# Shaping a nanobody against a bacterial ester cyclase

Our target was a bacterial ester cyclase. Its site combined helices and loops, with hydrophobic side chains among polar ones.

Target sequence: MSAENKEVVRRFNIEVIQNGNEAIFHALIAPDFVNHSAPAGMPNGPESMWNTFQNILRPALSNLRVAIHDQIAEEDKVTTRKTISGVHTGTLLGIPATGREIAISVIDIVRVQNGKYAEHWGLNTLSNVLAALSKT

Starting nanobody: QVQLQESGGGLVQPGGSLRLSCTASESKSYILNMGWYRQISGKERELVARIFIMVDYIDYSDSVKGRFTITRDNTKNTVYLQMNSLKRGDTAVYYCNAFVYRRGTYEEIWGQGTQVTVSS

Here is the predicted structure of the unmutated complex.
């Protein structure tokens, strides 16, 4: 149960977030999935999760990598501490490419149900990265 | 197409206040940042303030920190710029700006501009 749930989250991070595998995304996400950490006024379902990684982060970052540092699981929840990194070679949220290496630190909780992402809560350092990139 | 509707400019004395508003049409779920730039006569257009919608980050130019505040109404797709303690050097045309992602393409949208004049 906990080991199986950790593997679901590991596969999502590597196959989907790092590698952009759409088939694995659809296999690992529940159709009624909710991201509770989506910004106010933004969609919070599966398509918005896919758009964040595939259409916002991936075009902006070359050599996109996910490094998983810790995973802790209890019952149906998995907590992951990870870094999403890359080189800022494309437009990121309106900031033109800088060529700088960036690293986004993430701690998130995923509720896994029937081998799929059902809910997500997360905190990350993207705002600090944007602040640093906005300085010349 | 996203269009921006601005209001709120005008004439004010030094030390006074004005509030600008800008409403984006239809495409709010894809607006990535939204804010204000200004063009002081004889100078290039410069950032005043912007809100990054996907993150909790607001970017102010150094010249307006502590005097201007940008806020967002998520239900109306609207940003407001509260301008306090206005100085003669704040006289400019103020442009609303939005950076939008749609159909695999980024698009930068500008308002038509509103004049703010600080004069005694």
């Amino acid at each position: 149960m906990s080991a199986e749930n950790k593997e679901v989250v590991r596969r999502f991070n590597i196959e989907v977030i790092q590698n952009g595998n759409e088939a694995i995304f659809h296999a690992l996400i529940a159709p009624d999935f909710v991201n509770h950490s989506a910004p106010a006024g933004m969609p919070n379902g599966p398509e918005s999760m896919w758009n964040t990684f595939q259409n916002i982060l991936r075009p902006a970052l070359s050599n996109l990598r996910v490094a998983i540092h810790d995973q802790i699981a209890e019952e149906d929840k998995v907590t992951t501490r990870k870094t999403i990194s890359g080189v800022h070679t494309g437009t990121l949220l309106g900031i033109p490419a800088t060529g700088r290496e960036i690293a986004i630190s993430v701690i998130d909780i995923v509720r896994v149900q029937n081998g799929k992402y059902a809910e997500h809560w997360g905190l990350n350092t993207l705002s600090n990265v944007l602040a640093a990139l906005s300085k010349t | 197409q996203v269009q921006l509707q601005e209001s709120g400019g005008g004439l004010v004395q030094p030390g006074g206040s004005l509030r600008l508003s800008c409403t984006a049409s239809e495409s709010k779920s894809y607006i990535l940042n939204m804010g204000w730039y200004r063009q002081i006569s004889g100078k290039e257009r410069e950032l005043v303030a912007r809100i990054f919608i996907m993150v909790d980050y607001i970017d102010y130019s150094d010249s307006v920190k502590g005097r201007f505040t940008i806020t967002r109404d998520n239900t109306k797709n609207t940003v407001y710029l509260q301008m306090n303690s206005l100085k003669r050097g704040d006289t400019a045309v103020y442009y609303c700006n939005a950076f939008v992602y749609r159909r695999g393409t980024y698009e930068e949208i500008w308002g038509q501009g509103t004049q703010v004049t600080v004069s005694s």

Nothing here was measured: structures and binding effects alike were computational predictions. Numbering ran sequentially along each chain, without an antibody scheme. Each variant made replacements in the current lead, initially the starting nanobody.

## 1. Tyr30Ile/Asn33Leu/Phe99Tyr

In CDR1, Tyr30 had no steady partner, while Asn33 hydrogen-bonded to target Leu93's backbone. CDR3's Phe99 lay against target Thr91, Leu93 and Gly94. With these replacements, the nanobody was expected to bind far less tightly. No reliable pose emerged to explain why.

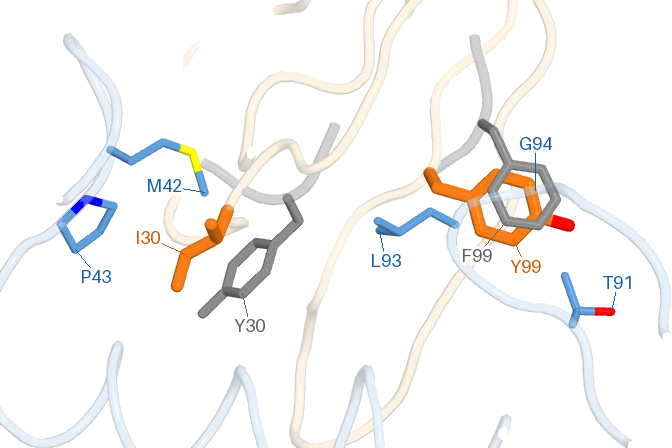
Phe99Tyr and Tyr30Ile with target Met42, Pro43 and Leu93, showing old side chains gray, new ones orange and target residues blue. Each close-up shows one of several predicted models, with close polar atoms joined by dashes; the text goes by what most predictions agree on, which may be fewer bonds.

## 2. Arg50Thr/Phe52Leu/Phe99Tyr

Here Phe99Tyr came with changes in CDR2, where Arg50 grazed target Ser134 and Phe52 covered a hydrophobic patch of target Leu93, Ile95 and Leu130. From what the model said, this likely diminished binding greatly. The pose was uncertain, but leucine may have covered that patch poorly.

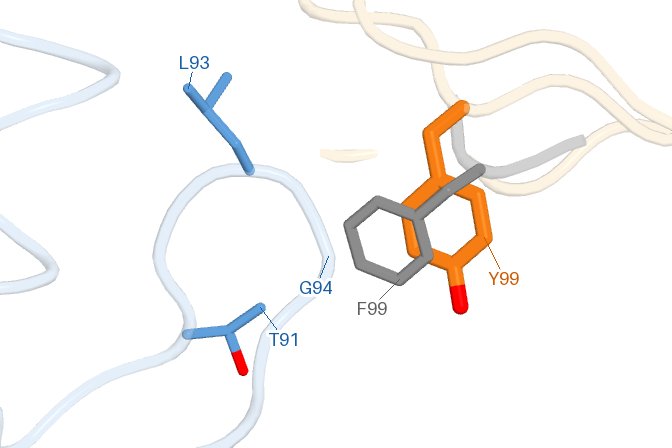
Phe99Tyr with target Thr91, Leu93 and Gly94.

## 3. Ser29Trp/Met54Thr/Tyr101Gln

Ser29 had no steady partner, CDR2's Met54 touched target Ile56 and Leu93, and CDR3's Tyr101 met target Asn55. The model expected binding to hold. Trp29 stayed unengaged, Thr54 met target Pro39, and Gln101 hydrogen-bonded to target Asn51 and the Asn55 backbone, perhaps offsetting lost hydrophobic packing.

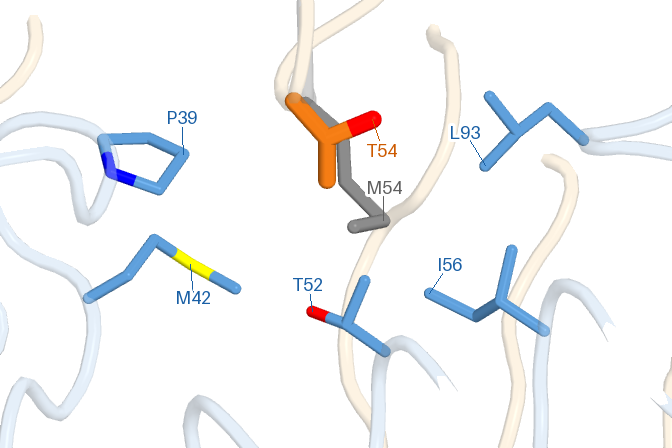
Met54Thr with target Pro39, Ile56 and Leu93.

## 4. Phe99Tyr/Tyr101Leu/Tyr106Thr

Within CDR3, Phe99 rested on the target's Leu93 loop, Tyr101 met target Asn55, and Tyr106 brushed target Asn55, Ile56 and Thr91. In prediction, this variant looked like a better binder than the current lead, and took its place.

Tyr99 kept the loop contacts, while Thr106 only grazed target Asn55. Leu101 nestled against target Asn51, Asn55 and Ile56, and the binder's Leu32 also reached Ile56. Compact leucine may have fitted this helix better than tyrosine, though no replacement was tested alone.

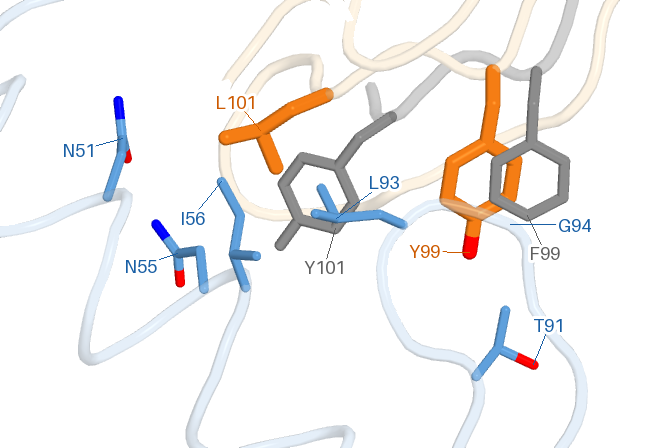
Phe99Tyr and Tyr101Leu with target Asn51, Asn55, Ile56 and Leu93.

## 5. Leu32Gln/Tyr99His/Gly104Leu

CDR1's Leu32 bridged target Ile56 and Leu93, Tyr99 lined the Leu93 loop, and Gly104 skimmed target Asn55. This nanobody was expected to bind less tightly. Leu104 packed against target Asn55, but Gln32 lost Ile56 and His99 kept only Gly94, suggesting that polar replacements sacrificed useful hydrophobic contact.

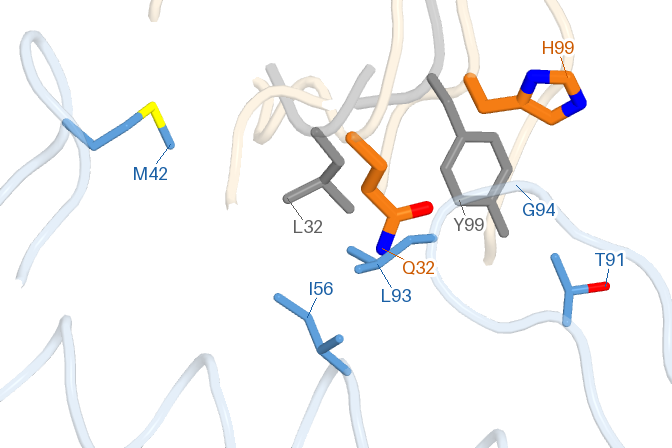
Leu32Gln and Tyr99His with target Ile56, Leu93 and Gly94.

## 6. Tyr30Asp/Phe52Met/Leu101Met

By now Tyr30 touched target Met42 and Pro43 and hydrogen-bonded to Asn51. Phe52 covered its patch, and Leu101 its helix. The model suggested that these replacements likely diminished binding. Met101 kept the same partners, but Asp30 only brushed target Pro43 and Met52 lost target Leu93, so removing either ring may have hurt.

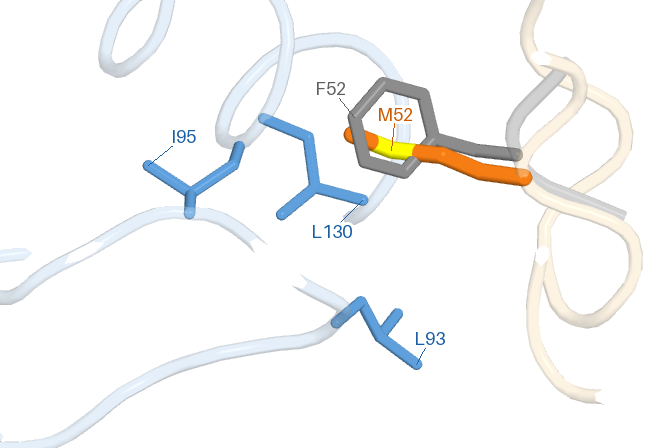
Phe52Met with target Leu93, Ile95 and Leu130.

## 7. Asn33His/Tyr57Thr/Tyr99Gln

Asn33 and Tyr99 held the target's Leu93 loop, while CDR2's Tyr57 lay on target Leu130 and Ala131. The model expected binding to fall sharply. His33 and Gln99 had no steady partners, Thr57 merely grazed target Ser127, and even the binder's Phe52 lost target Ile95 and Leu130. Loop and helix contacts apparently loosened together.

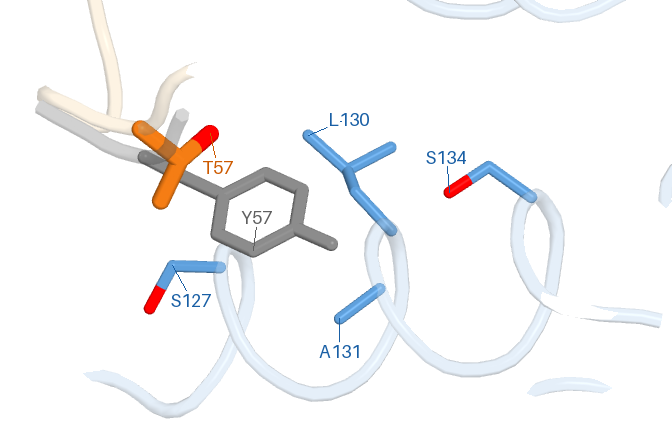
Tyr57Thr with target Ser127, Leu130 and Ala131.

## 8. Tyr30Ile/Asn33Leu/Ile53Pro

Tyr30 and Asn33 hydrogen-bonded to target Asn51 and Leu93, respectively, while CDR2's Ile53 skimmed target Pro39 and Ala40. The modelled variant looked like a better binder and became the current lead.

Both bonds disappeared, but Ile30 kept target Met42 and Pro43, Leu33 met target Gly94, and Pro53 grazed target Pro39. The binder's Arg50 gained a hydrogen bond to target Ser134, while its Met54 left target Leu93.

Notice that this design contained every replacement from variant 1. Context evidently mattered: perhaps proline's rigidity, or the altered CDR3, let them fit.

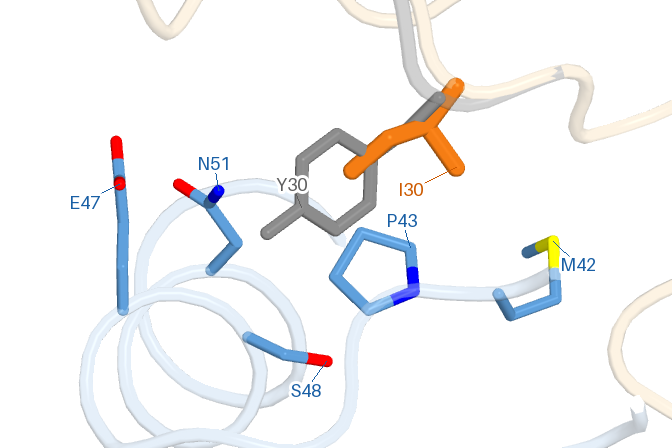
Tyr30Ile with target Met42, Pro43 and Asn51.

## 9. Tyr57Leu/Arg103Asn/Glu107Gly

Tyr57 touched target Ser127, Leu130 and Ala131, while CDR3's Arg103 and Glu107 lacked steady partners. This nanobody was expected to bind about as tightly. Asn103 and Gly107 stayed unengaged, and Leu57 kept target Leu130 and Ala131, suggesting that an aliphatic side chain sufficed there.

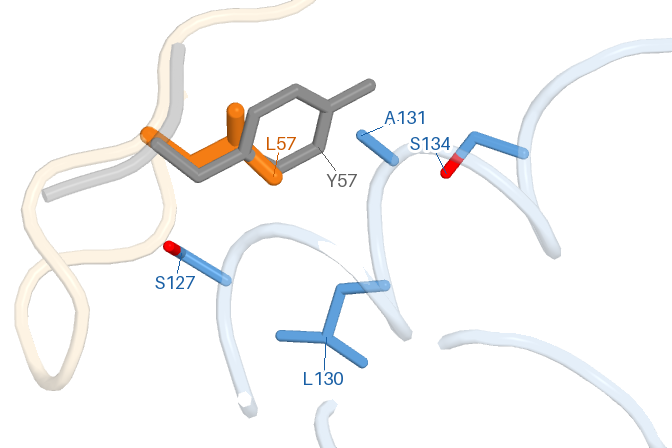
Tyr57Leu with target Ser127, Leu130 and Ala131.

## 10. Arg50Ser/Asp56Asn/Tyr99Ala

Arg50 bonded to target Ser134, the binder's Asp56 brushed target Ser127, and Tyr99 covered the Leu93 loop. According to the model, these replacements likely diminished binding greatly. No dependable pose emerged, though alanine plausibly left that loop uncovered.

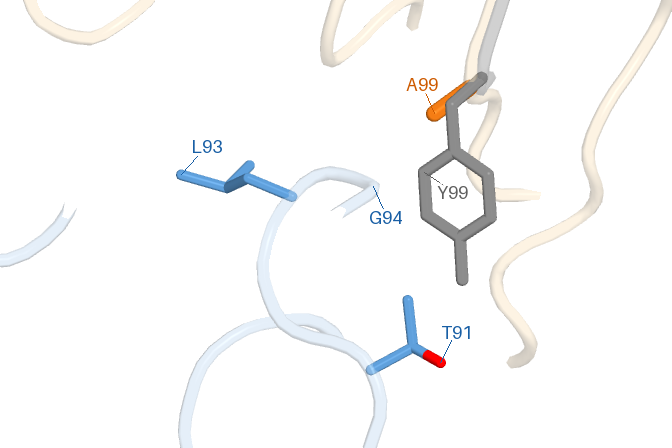
Tyr99Ala with target Thr91, Leu93 and Gly94.

## 11. Met34Trp/Thr105Lys/Glu108Asp

None of these CDR1 and CDR3 residues steadily touched the target. The model expected binding to hold. Their successors made no steady contact either, which probably explained the tolerance despite small shifts elsewhere.

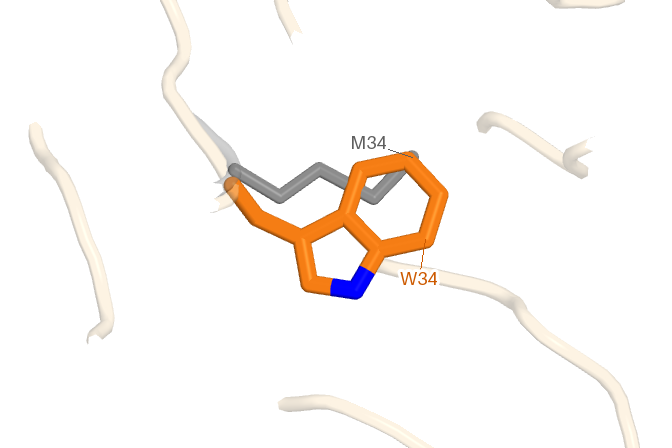
Met34Trp, with no target residue close enough to draw.

## 12. Leu33Phe/Tyr57Leu/Tyr99Phe

Leu33 and Tyr99 shared the target's Leu93 loop, and Tyr57 lay along its Leu130 helix. In prediction, this variant looked like a worse binder than the current lead. Both phenylalanines kept their predecessors' partners, while Leu57 lost target Ser127 and the binder's Arg50 lost its hydrogen bond. Since Leu57 had been tolerated, bulk at 33 or the missing hydroxyl at 99 was suspect, but the contacts did not settle it.

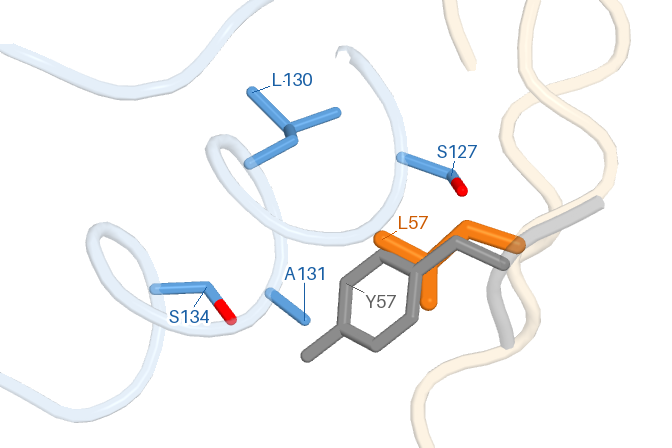
Tyr57Leu with target Ser127, Leu130 and Ser134.

## 13. Leu32Phe/Phe52Trp/Leu101Val

Leu32 bridged target Ile56 and Leu93, Phe52 covered its patch, and Leu101 met target Asn51 and Ile56. This nanobody was expected to bind far less tightly. Trp52 kept the patch and hydrogen-bonded to target Leu93's backbone, but Phe32 lost target Ile56 and Val101 traded target Asn51 for Asn55. The larger rings may have distorted the fit.

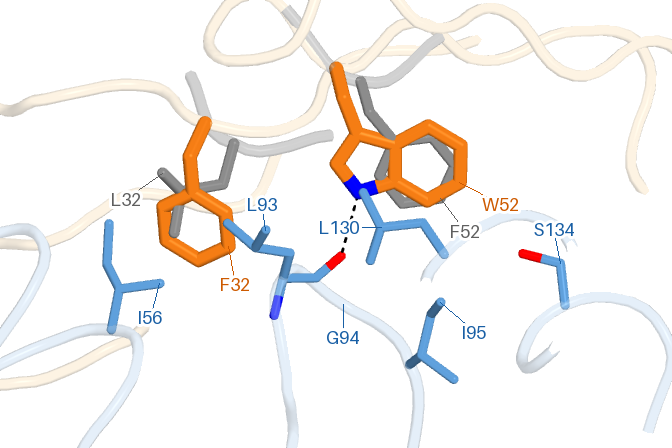
Phe52Trp and Leu32Phe with target Ile56, Leu93, Ile95 and Leu130.

## 14. Phe52Asp/Asp59Ile/Tyr99His

Phe52 and Tyr99 both pressed on target Leu93, while CDR2's Asp59 grazed target Ser134. From what the model said, this combination likely diminished binding severely. It could not be placed reliably, but putting charged aspartate against a hydrophobic patch was plausibly costly.

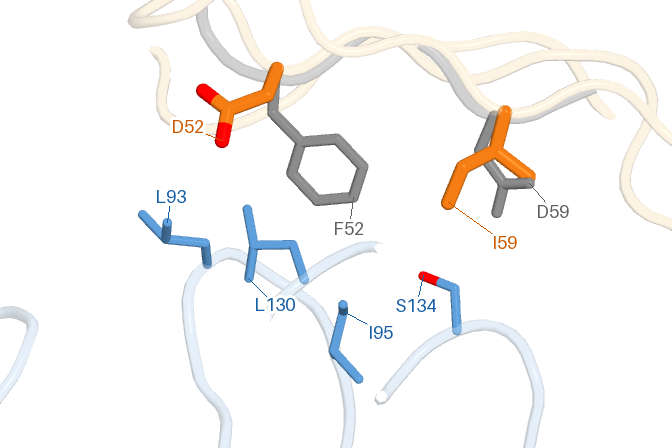
Phe52Asp and Asp59Ile laid onto the current lead's pose, with target Leu93, Ile95, Leu130 and Ser134.

## 15. Ile30Val/Phe52Trp/Pro53Val

Ile30 touched target Met42 and Pro43, Phe52 occupied its patch, and Pro53 skimmed target Pro39. The model expected binding to fall. Val30 kept its partners, Val53 reached target Met42, and Trp52 exchanged packing against target Leu93 for a backbone hydrogen bond. The binder's Leu33, Tyr57 and Leu101 lost contacts, hinting that tryptophan's bulk or proline's removal shifted the interface.

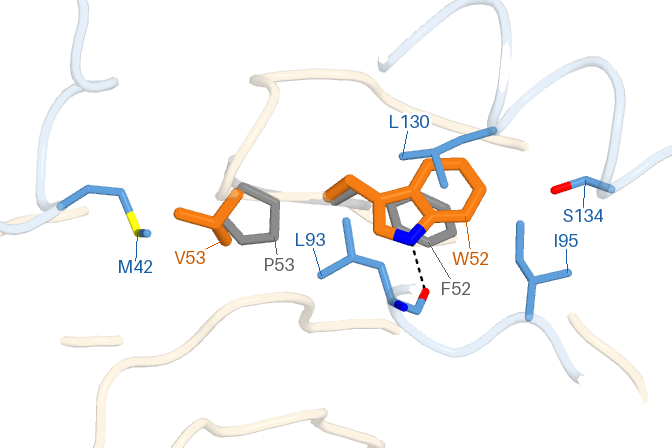
Phe52Trp and Pro53Val with target Met42, Leu93, Ile95 and Leu130.

## 16. Tyr57Leu/Arg102Leu/Thr106Gln

Tyr57 lay along the target's Leu130 helix, while CDR3's Arg102 and Thr106 had no steady partners. The modelled variant looked like neither a better nor a worse binder than the current lead. Leu57 kept target Leu130 and Ala131, and Leu102 stayed unengaged. Gln106 hydrogen-bonded to target Asn55's backbone, perhaps helping offset contacts lost by the binder's Arg50 and Phe52.

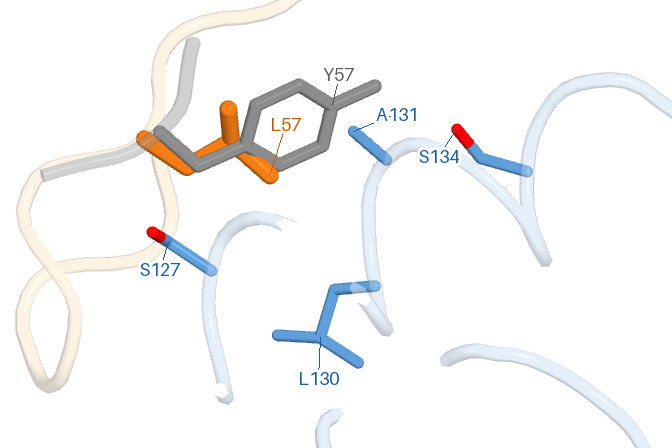
Tyr57Leu with target Ser127, Leu130 and Ala131.

## What this target wanted

The best design was variant 8, which inherited variant 4's replacements. It was predicted to bind far better than the start, with a confidently modelled interface.

Final sequence: QVQLQESGGGLVQPGGSLRLSCTASESKSIILLMGWYRQISGKERELVARIFPMVDYIDYSDSVKGRFTITRDNTKNTVYLQMNSLKRGDTAVYYCNAYVLRRGTTEEIWGQGTQVTVSS

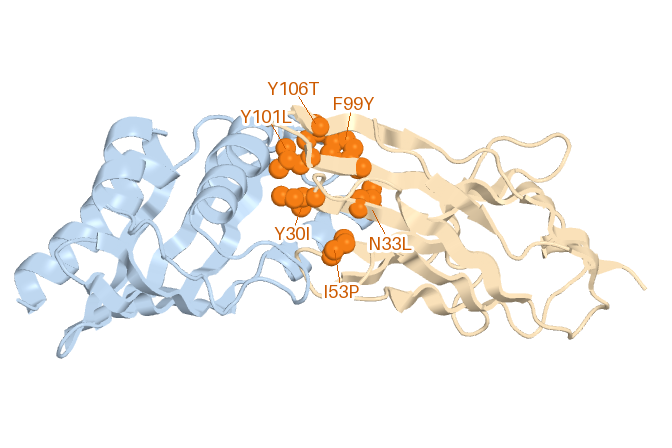
The final complex, with the target pale blue, the binder pale orange and changed side chains as orange spheres.

So what did the predictions favor? At the center were the binder's Phe52, on target Leu93, Ile95 and Leu130, and Tyr99, on target Thr91, Leu93 and Gly94. Around them, they favored medium-sized hydrophobic side chains: Leu32 and Leu101 against target Ile56 and, alongside Pro53, Ile30 on target Met42 and Pro43 and Leu33 on target Gly94. Binder position 57 accepted tyrosine or leucine, and several noncontacting CDR3 positions tolerated change.

The predictions disfavored variants with small or polar nonaromatic residues or histidine at 99, glutamine or phenylalanine at 32, or any tested substitute for Phe52, even one adding a hydrogen bond. Because replacements always came in groups, each preference remained an inference that could depend on its neighbors.